# Substitutions in a minibinder against the spore protein Tlp

The binder covers a helical surface of Tlp, a small, acid-soluble spore protein from Bacillota. Hydrophobic side chains run along this surface, interspersed with glutamates, glutamines, arginines and a histidine. The binder is a helical minibinder of 78 residues.

Target sequence: MPKQVRPNPDDRSDNVEKLQEMIENTMANIHETEDFLKAHADQMNPEEVAQLEAKNERRREAIEGYRREIQDELKASKE

Starting binder sequence: SFSFIGEYYDEIVGYLLDKDFGGAGRAYEEALERSTTDAQRRLAKRFMRRFLKALSPKERASFHAAFKQVLKEAAAAQ

Here is the predicted structure of the unmutated complex.
């Protein structure tokens, strides 16, 4: 019996939506933390400021990965 | 294909992370200019709407002001 031939568009479309949502949430968290630090950092323990900045750096690294995955998904997509 | 939209997606995210709304606006305008099908244009617009929802209301206003200026400059260069 021949293999069933199926296009793969549904999984790729769903993947792009999930990656987009992760970027949206992570970017919002980065900006909220940056705004908080801008307003309060001069009145905070320097160690606490450094911890928040490190967390934002990890968030930026996560977005870099999500961006690359979206590029791969869009490159594979057909019009 | 949608491959070039992915490159602009990457560029726009980078500009938005740095709150460089002029850069984000220029990249978005160029993505729209290079789109040759309605599907490409709709995808770019959908991504931009989603990005704007992730921004604060103040940041969204700043982007809209920057994008207006980008469109004015693009029209003047024609």
């Amino acid at each position: 019996m021949p293999k069933q031939v199926r296009p793969n568009p549904d999984d790729r479309s769903d993947n792009v939506e999930k990656l987009q949502e992760m970027i949206e949430n992570t970017m919002a968290n980065i900006h909220e933390t940056e705004d908080f630090l801008k307003a309060h950092a001069d009145q905070m323990n320097p160690e606490e400021v450094a911890q928040l900045e490190a967390k934002n750096e990890r968030r930026r690294e996560a977005i870099e990965g999500y961006r690359r995955e979206i590029q791969d998904e869009l490159k594979a997509s057909k019009e | 294909s949608f491959s070039f939209i992915g490159e602009y997606y990457d560029e726009i995210v980078g500009y938005l992370l740095d709150k460089d709304f002029g850069g984000a606006g220029r990249a978005y305008e160029e993505a729209l200019e290079r789109s040759t099908t309605d599907a490409q244009r709709r995808l770019a617009k959908r991504f931009m709407r989603r990005f704007l929802k992730a921004l604060s209301p103040k940041e969204r206003a700043s982007f809209h002001a920057a994008f207006k200026q980008v469109l004015k400059e693009a029209a003047a260069a024609q």

Nothing here is measured in a lab: every structure and every effect is a computed prediction.

At the start, binder helix 1 lies across target I23, M27, I63, I70 and L74. Helix 3 faces target E17 and E24, while a loop and helix 4 reach target H31. Each variant is made from the current lead, initially the starting design, and compared with it.

## 1. R50L

Upon R50L, the complex is predicted to form far less readily. Binder R50, in helix 3, makes salt bridges with target E17 and E24 and rests against Q20. Leucine cannot pair with either glutamate, which probably explains why the variant has no reliable bound arrangement. R50 stays.

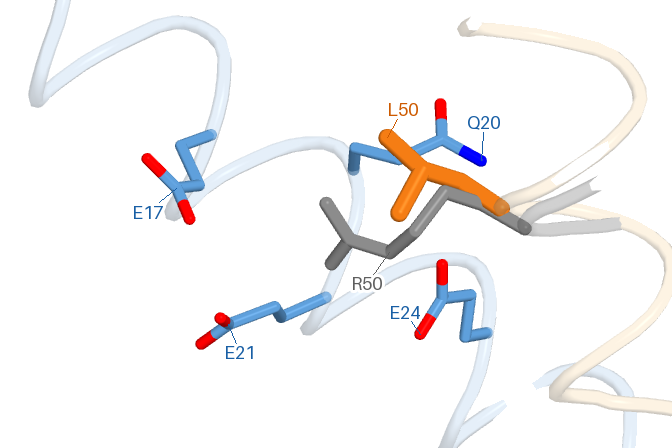
R50L is shown with the old side chain in gray, the new one in orange, and target E17, Q20, E21 and E24 in blue. Throughout, dashed lines are the polar contacts of just the one model drawn; the text follows the consensus of the predictions, so the two can differ.

## 2. D10L

In the D10L variant, predicted recognition of the target improves over the current lead. Binder D10, in helix 1, makes a salt bridge and a backbone hydrogen bond with target R67. Leucine keeps the backbone bond and trades the salt bridge for packing against target R67, I70 and Q71, which plausibly repays the lost charge.

Nearby, binder Y9 now hydrogen bonds to target E24 and to the backbone of Q20 in place of its side chain. Binder F2 and G6 lose their contacts with target E79 and Q71, respectively. D10L is carried forward.

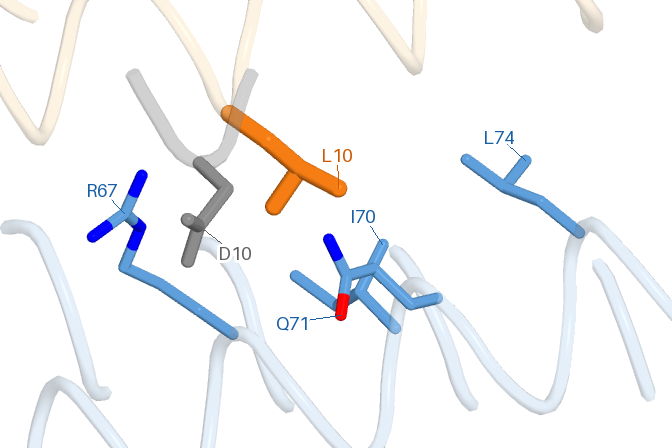
D10L is shown with target R67, I70, Q71 and L74.

## 3. E7L

The E7L variant is predicted to bind far less tightly than the current lead. Binder E7, in helix 1, only grazes target L74 and K78, yet with leucine the binder cannot be placed with confidence. Such light contacts do not explain so large a loss. E7 is retained.

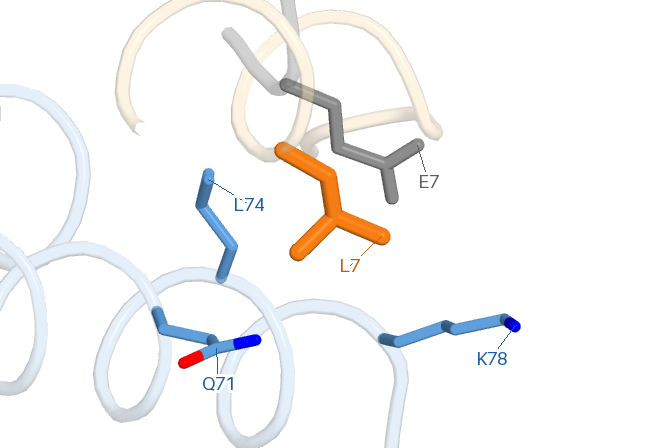
E7L is shown with target Q71, L74 and K78.

## 4. Y9N

For Y9N, the modelled interface binds far worse. Binder Y9, in helix 1, lies against target Q20 and E24 and hydrogen bonds to E24 and the Q20 backbone. Asparagine is polar too, but is probably too short to replace both the ring and its hydroxyl. No dependable complex emerges, and Y9 stays.

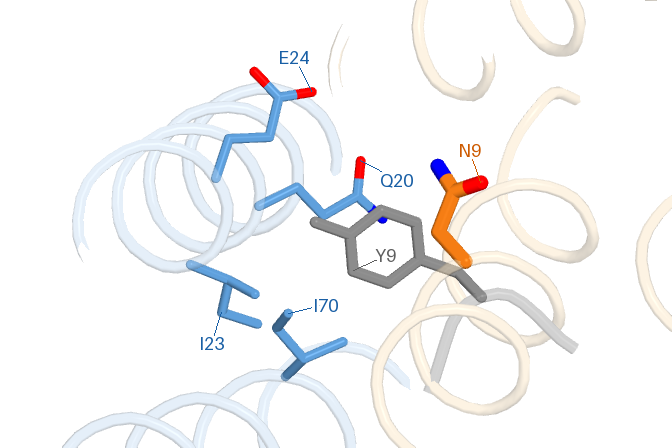
Y9N is shown with target Q20, I23, E24 and I70.

## 5. V13W

With V13W, the binder is expected to hold the target far less firmly. Binder V13, in helix 1, fits against target I23 and R67. The much larger tryptophan likely crowds this spot and pushes the helices apart, although the variant's placement is too uncertain to show it. Valine is kept.

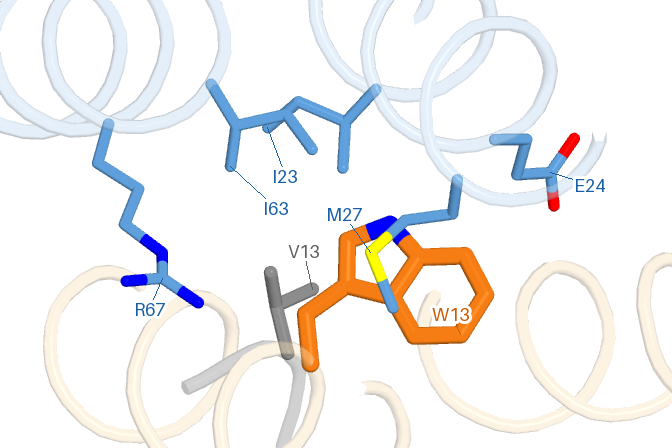
V13W is shown with target I23, E24, M27, I63 and R67.

## 6. F47T

Upon F47T, the computed complex forms far less readily. In the current lead, binder F47 in helix 3 leans on target Q20. Threonine makes no lasting contact with the target, and binder L55 also loses its packing against target H31. The small side chain appears unable to span the gap that the ring fills. F47 stays.

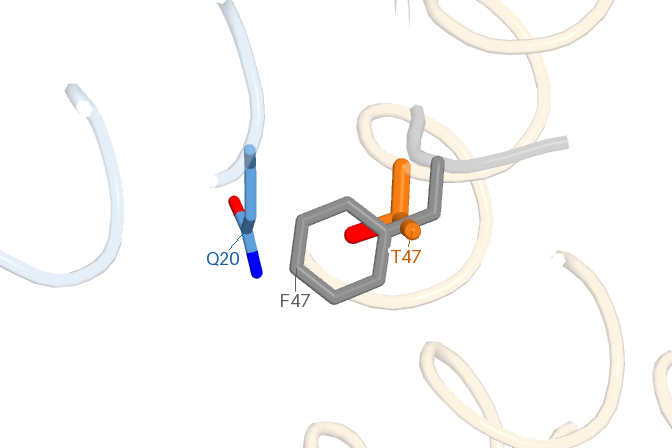
F47T is shown with target Q20.

## 7. G14L/L17E

In the G14L/L17E variant, predicted recognition is far poorer than in the current lead. Both positions lie in binder helix 1, where G14 just brushes target R67, while L17 meets target I63 and makes a backbone hydrogen bond to R60. The variant has no well-defined bound position. Added bulk at 14 or a charge beside the target's isoleucine could be responsible, but their effects cannot be separated. Neither is kept.

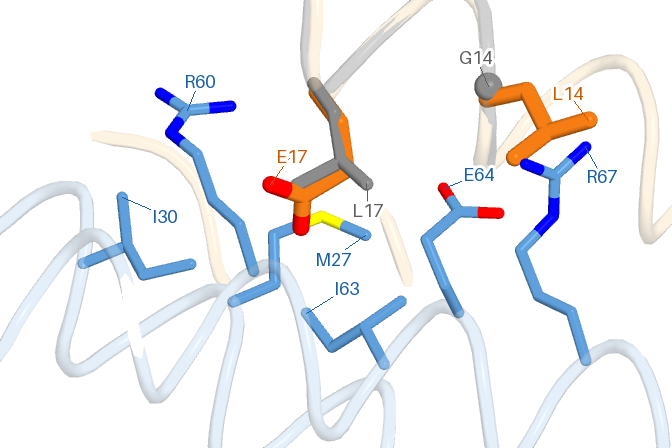
G14L/L17E is laid onto the earlier design's pose, with target M27, I30, R60, I63, E64 and R67.

## 8. Y9V/K19I

The Y9V/K19I variant is predicted to bind far less tightly than the current lead. Valine removes the ring and hydroxyl that binder Y9 presents to target Q20 and E24. Isoleucine removes the amine with which binder K19, in a loop, hydrogen bonds to target H31 and pairs with E34. Either loss may contribute to the absence of a convincing complex. Both substitutions are dropped.

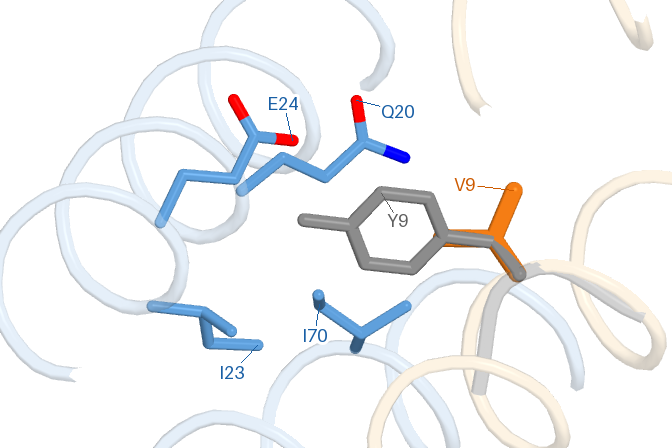
Y9V is shown in the variant laid onto the earlier design's pose, with target Q20, I23, E24 and I70.

## 9. F47R

For F47R, the interface is computed to bind far worse. Arginine replaces the binder ring that rests on target Q20, and although target E17 is nearby, no trustworthy arrangement results. Taken with F47T, this suggests that the position needs an aromatic ring and that length alone is insufficient. The current lead is unchanged.

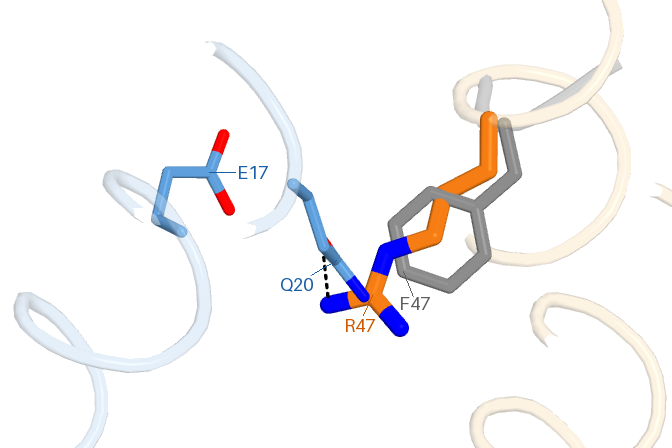
F47R is shown with target E17 and Q20.

## 10. L10E

With L10E, the binder is predicted to hold the target far less firmly. Binder L10 nestles against target R67, I70 and Q71, whereas the glutamate variant cannot be positioned reliably. Aspartate pairs with R67 in the starting design, so negative charge alone is an unlikely cause. Glutamate may give up leucine's packing while placing its charge less suitably. L10 stays.

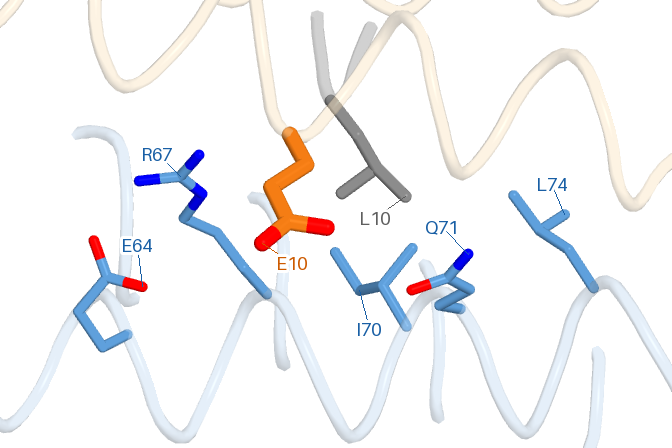
L10E is shown with target E64, R67, I70, Q71 and L74.

## 11. E7Y

Upon E7Y, the modelled complex forms less readily. Where binder E7 makes only glancing contacts, tyrosine lies against target L74 and hydrogen bonds to the K75 backbone. Elsewhere, binder S56 gains contact with target H31, but binder L55 and E59 stop packing against that histidine, as does binder Y9 against target E24. The local gain may come at the cost of a shifted interface. E7 is retained.

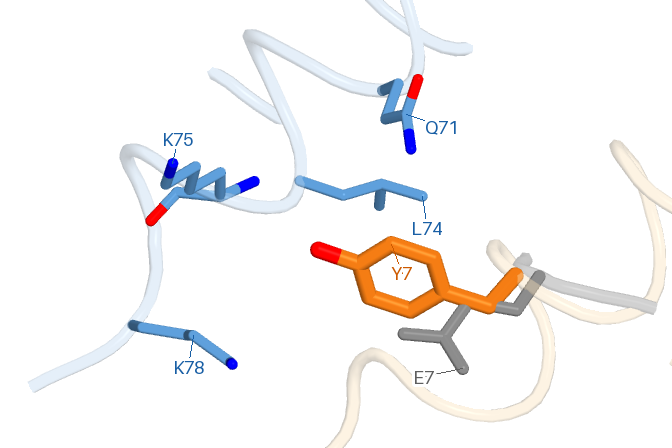
E7Y is shown with target Q71, L74, K75 and K78.

## 12. G6V

In the G6V variant, predicted recognition is greatly improved over the current lead. Binder G6, in helix 1, scarcely reaches target L74, while valine packs directly against it. Filling this gap with a hydrophobic group is the likely benefit, and replacing a flexible glycine may also steady the helix. Binder R50 loses a hydrogen bond to target Q20. G6V joins D10L in the current lead.

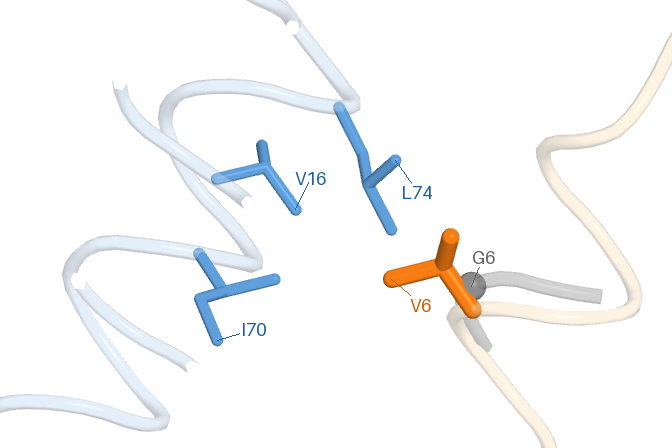
G6V is shown with target V16, I70 and L74.

## 13. L43F/S56A

The L43F/S56A variant is expected to bind far less tightly than the current lead. Binder L43, in helix 3, has no persistent target contact, and S56, in a loop, only skims target D35. The variant's bound arrangement is uncertain, and the contacts explain neither the loss nor which substitution causes it. Neither is carried forward.

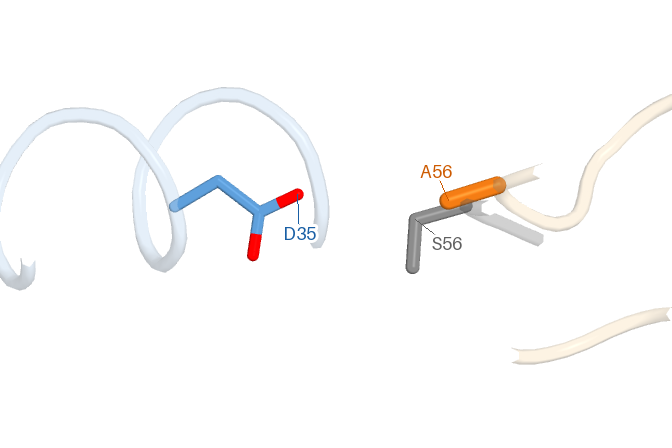
S56A is shown with target D35.

## 14. E7Q/K19G

For E7Q/K19G, the predicted interface binds far worse. In the current lead, binder E7 forms a salt bridge with target K78, whereas neutral glutamine merely brushes Q71 and L74. Glycine at binder position 19 gives up both the hydrogen bond to target H31 and the salt bridge with E34. Binder A54 gains packing against target E24. The lost charge pairs plausibly outweigh that gain, though each substitution's share is unknown. Both are dropped.

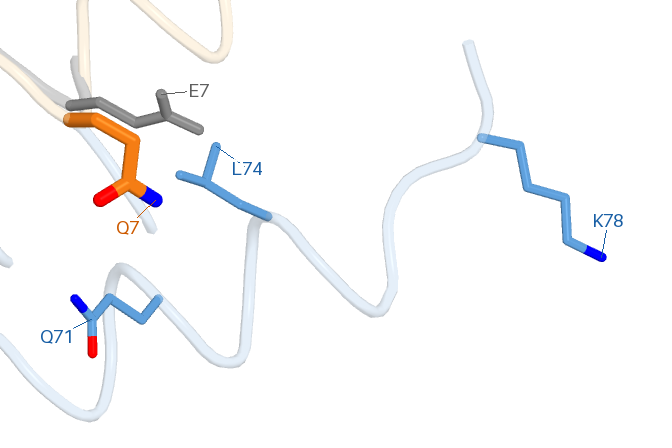
E7Q is shown with target Q71, L74 and K78.

## 15. L10S

With L10S, the modelled binder holds the target far less firmly. Serine keeps the backbone hydrogen bond to target R67 and adds one from its side chain, but leucine's packing against R67, I70 and Q71 disappears. Binder E7 also loses its salt bridge with target K78. A small neutral group seems a poor replacement, offering neither packing nor a charge pair. L10 stays.

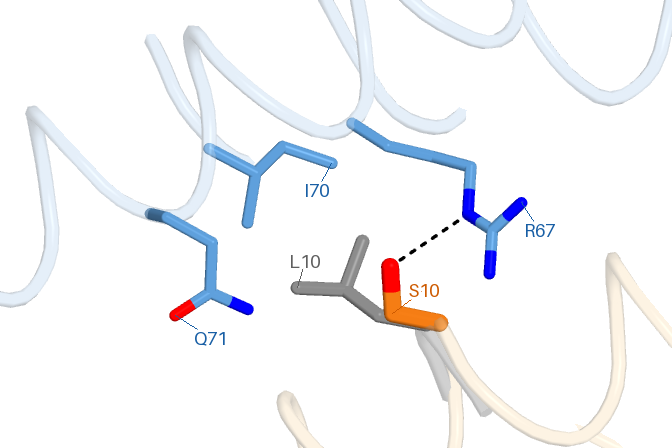
L10S is shown with target R67, I70 and Q71.

## 16. E7D

Upon E7D, the complex is predicted to form less readily. Aspartate keeps the charge of binder E7 but loses the salt bridge with target K78 and only grazes L74, probably because it is shorter. New packing of binder L17 against target M27, and of binder F51 against target E24, does not make up the difference. E7 is retained.

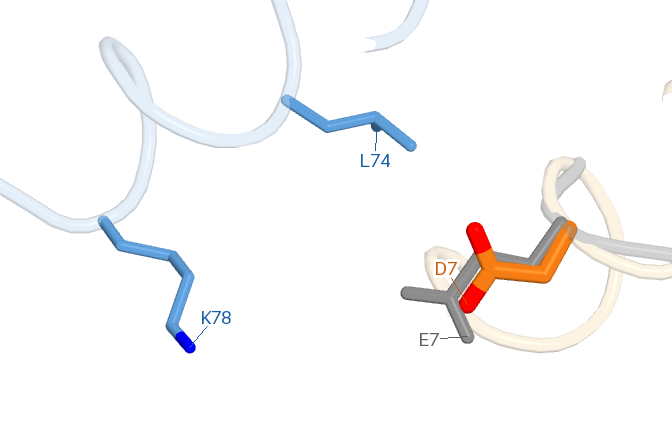
E7D is shown with target L74 and K78.

## 17. L10D/F47Y

In the L10D/F47Y variant, computed recognition improves over the current lead. Binder D10 gives up leucine's packing and restores the salt bridge with target R67. Binder Y47 keeps a ring against target Q20 and adds a hydrogen bond to it. Binder R50 also regains its bond to Q20, while binder E7 exchanges its salt bridge with target K78 for a hydrogen bond to Q71.

The added bonding around target Q20 may contribute, but neither substitution is tested alone in this background, so the gain belongs to the pair. Both are carried forward.

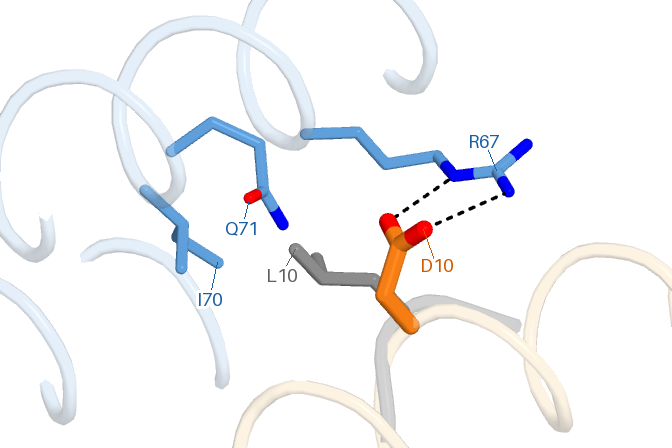
L10D is shown with target R67, I70 and Q71.

## The best design and what Tlp wants from a binder

Variant 17 ranks highest overall. It has a confidently modelled interface and is predicted to bind far better than the starting design. With position 10 back at aspartate, it differs from the start only by G6V/F47Y.

Final binder sequence: SFSFIVEYYDEIVGYLLDKDFGGAGRAYEEALERSTTDAQRRLAKRYMRRFLKALSPKERASFHAAFKQVLKEAAAAQ

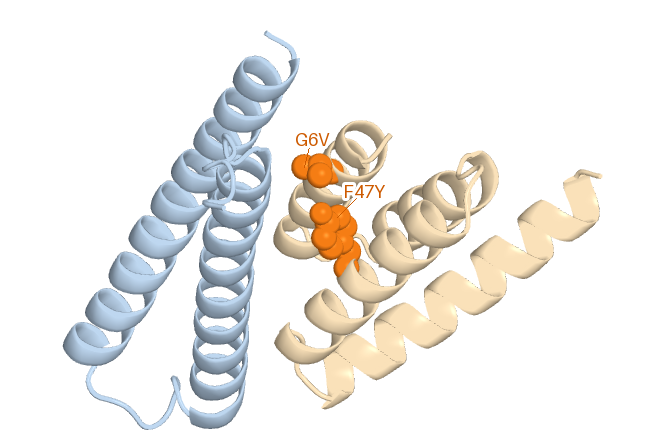
The whole final complex is shown with the target in pale blue, the binder in pale orange, and the side chains that differ from the start as orange spheres.

Along binder helix 1, the predictions favor compact hydrophobic side chains: valine at 6 against target L74, and valine at 13 against target I23 and R67. Position 9 is best left as tyrosine, which both packs and hydrogen bonds at target Q20 and E24. Position 10 accepts leucine for packing or, alongside binder Y47, aspartate for pairing with target R67. At position 7, glutamate outranks every replacement tried, although its partner varies.

On binder helix 3, they favor an aromatic ring at 47 facing target Q20, and arginine at 50 bridging target E17 and E24. Binder L17 against target I63, and binder K19 against target H31 and E34, also appear worth keeping, though both are changed only in paired substitutions.

The predictions disfavor glycine at binder position 6, a short side chain at 9, glutamate or serine at 10, great bulk at 13, loss of the ring at 47, and a hydrophobic replacement for the charge at 50.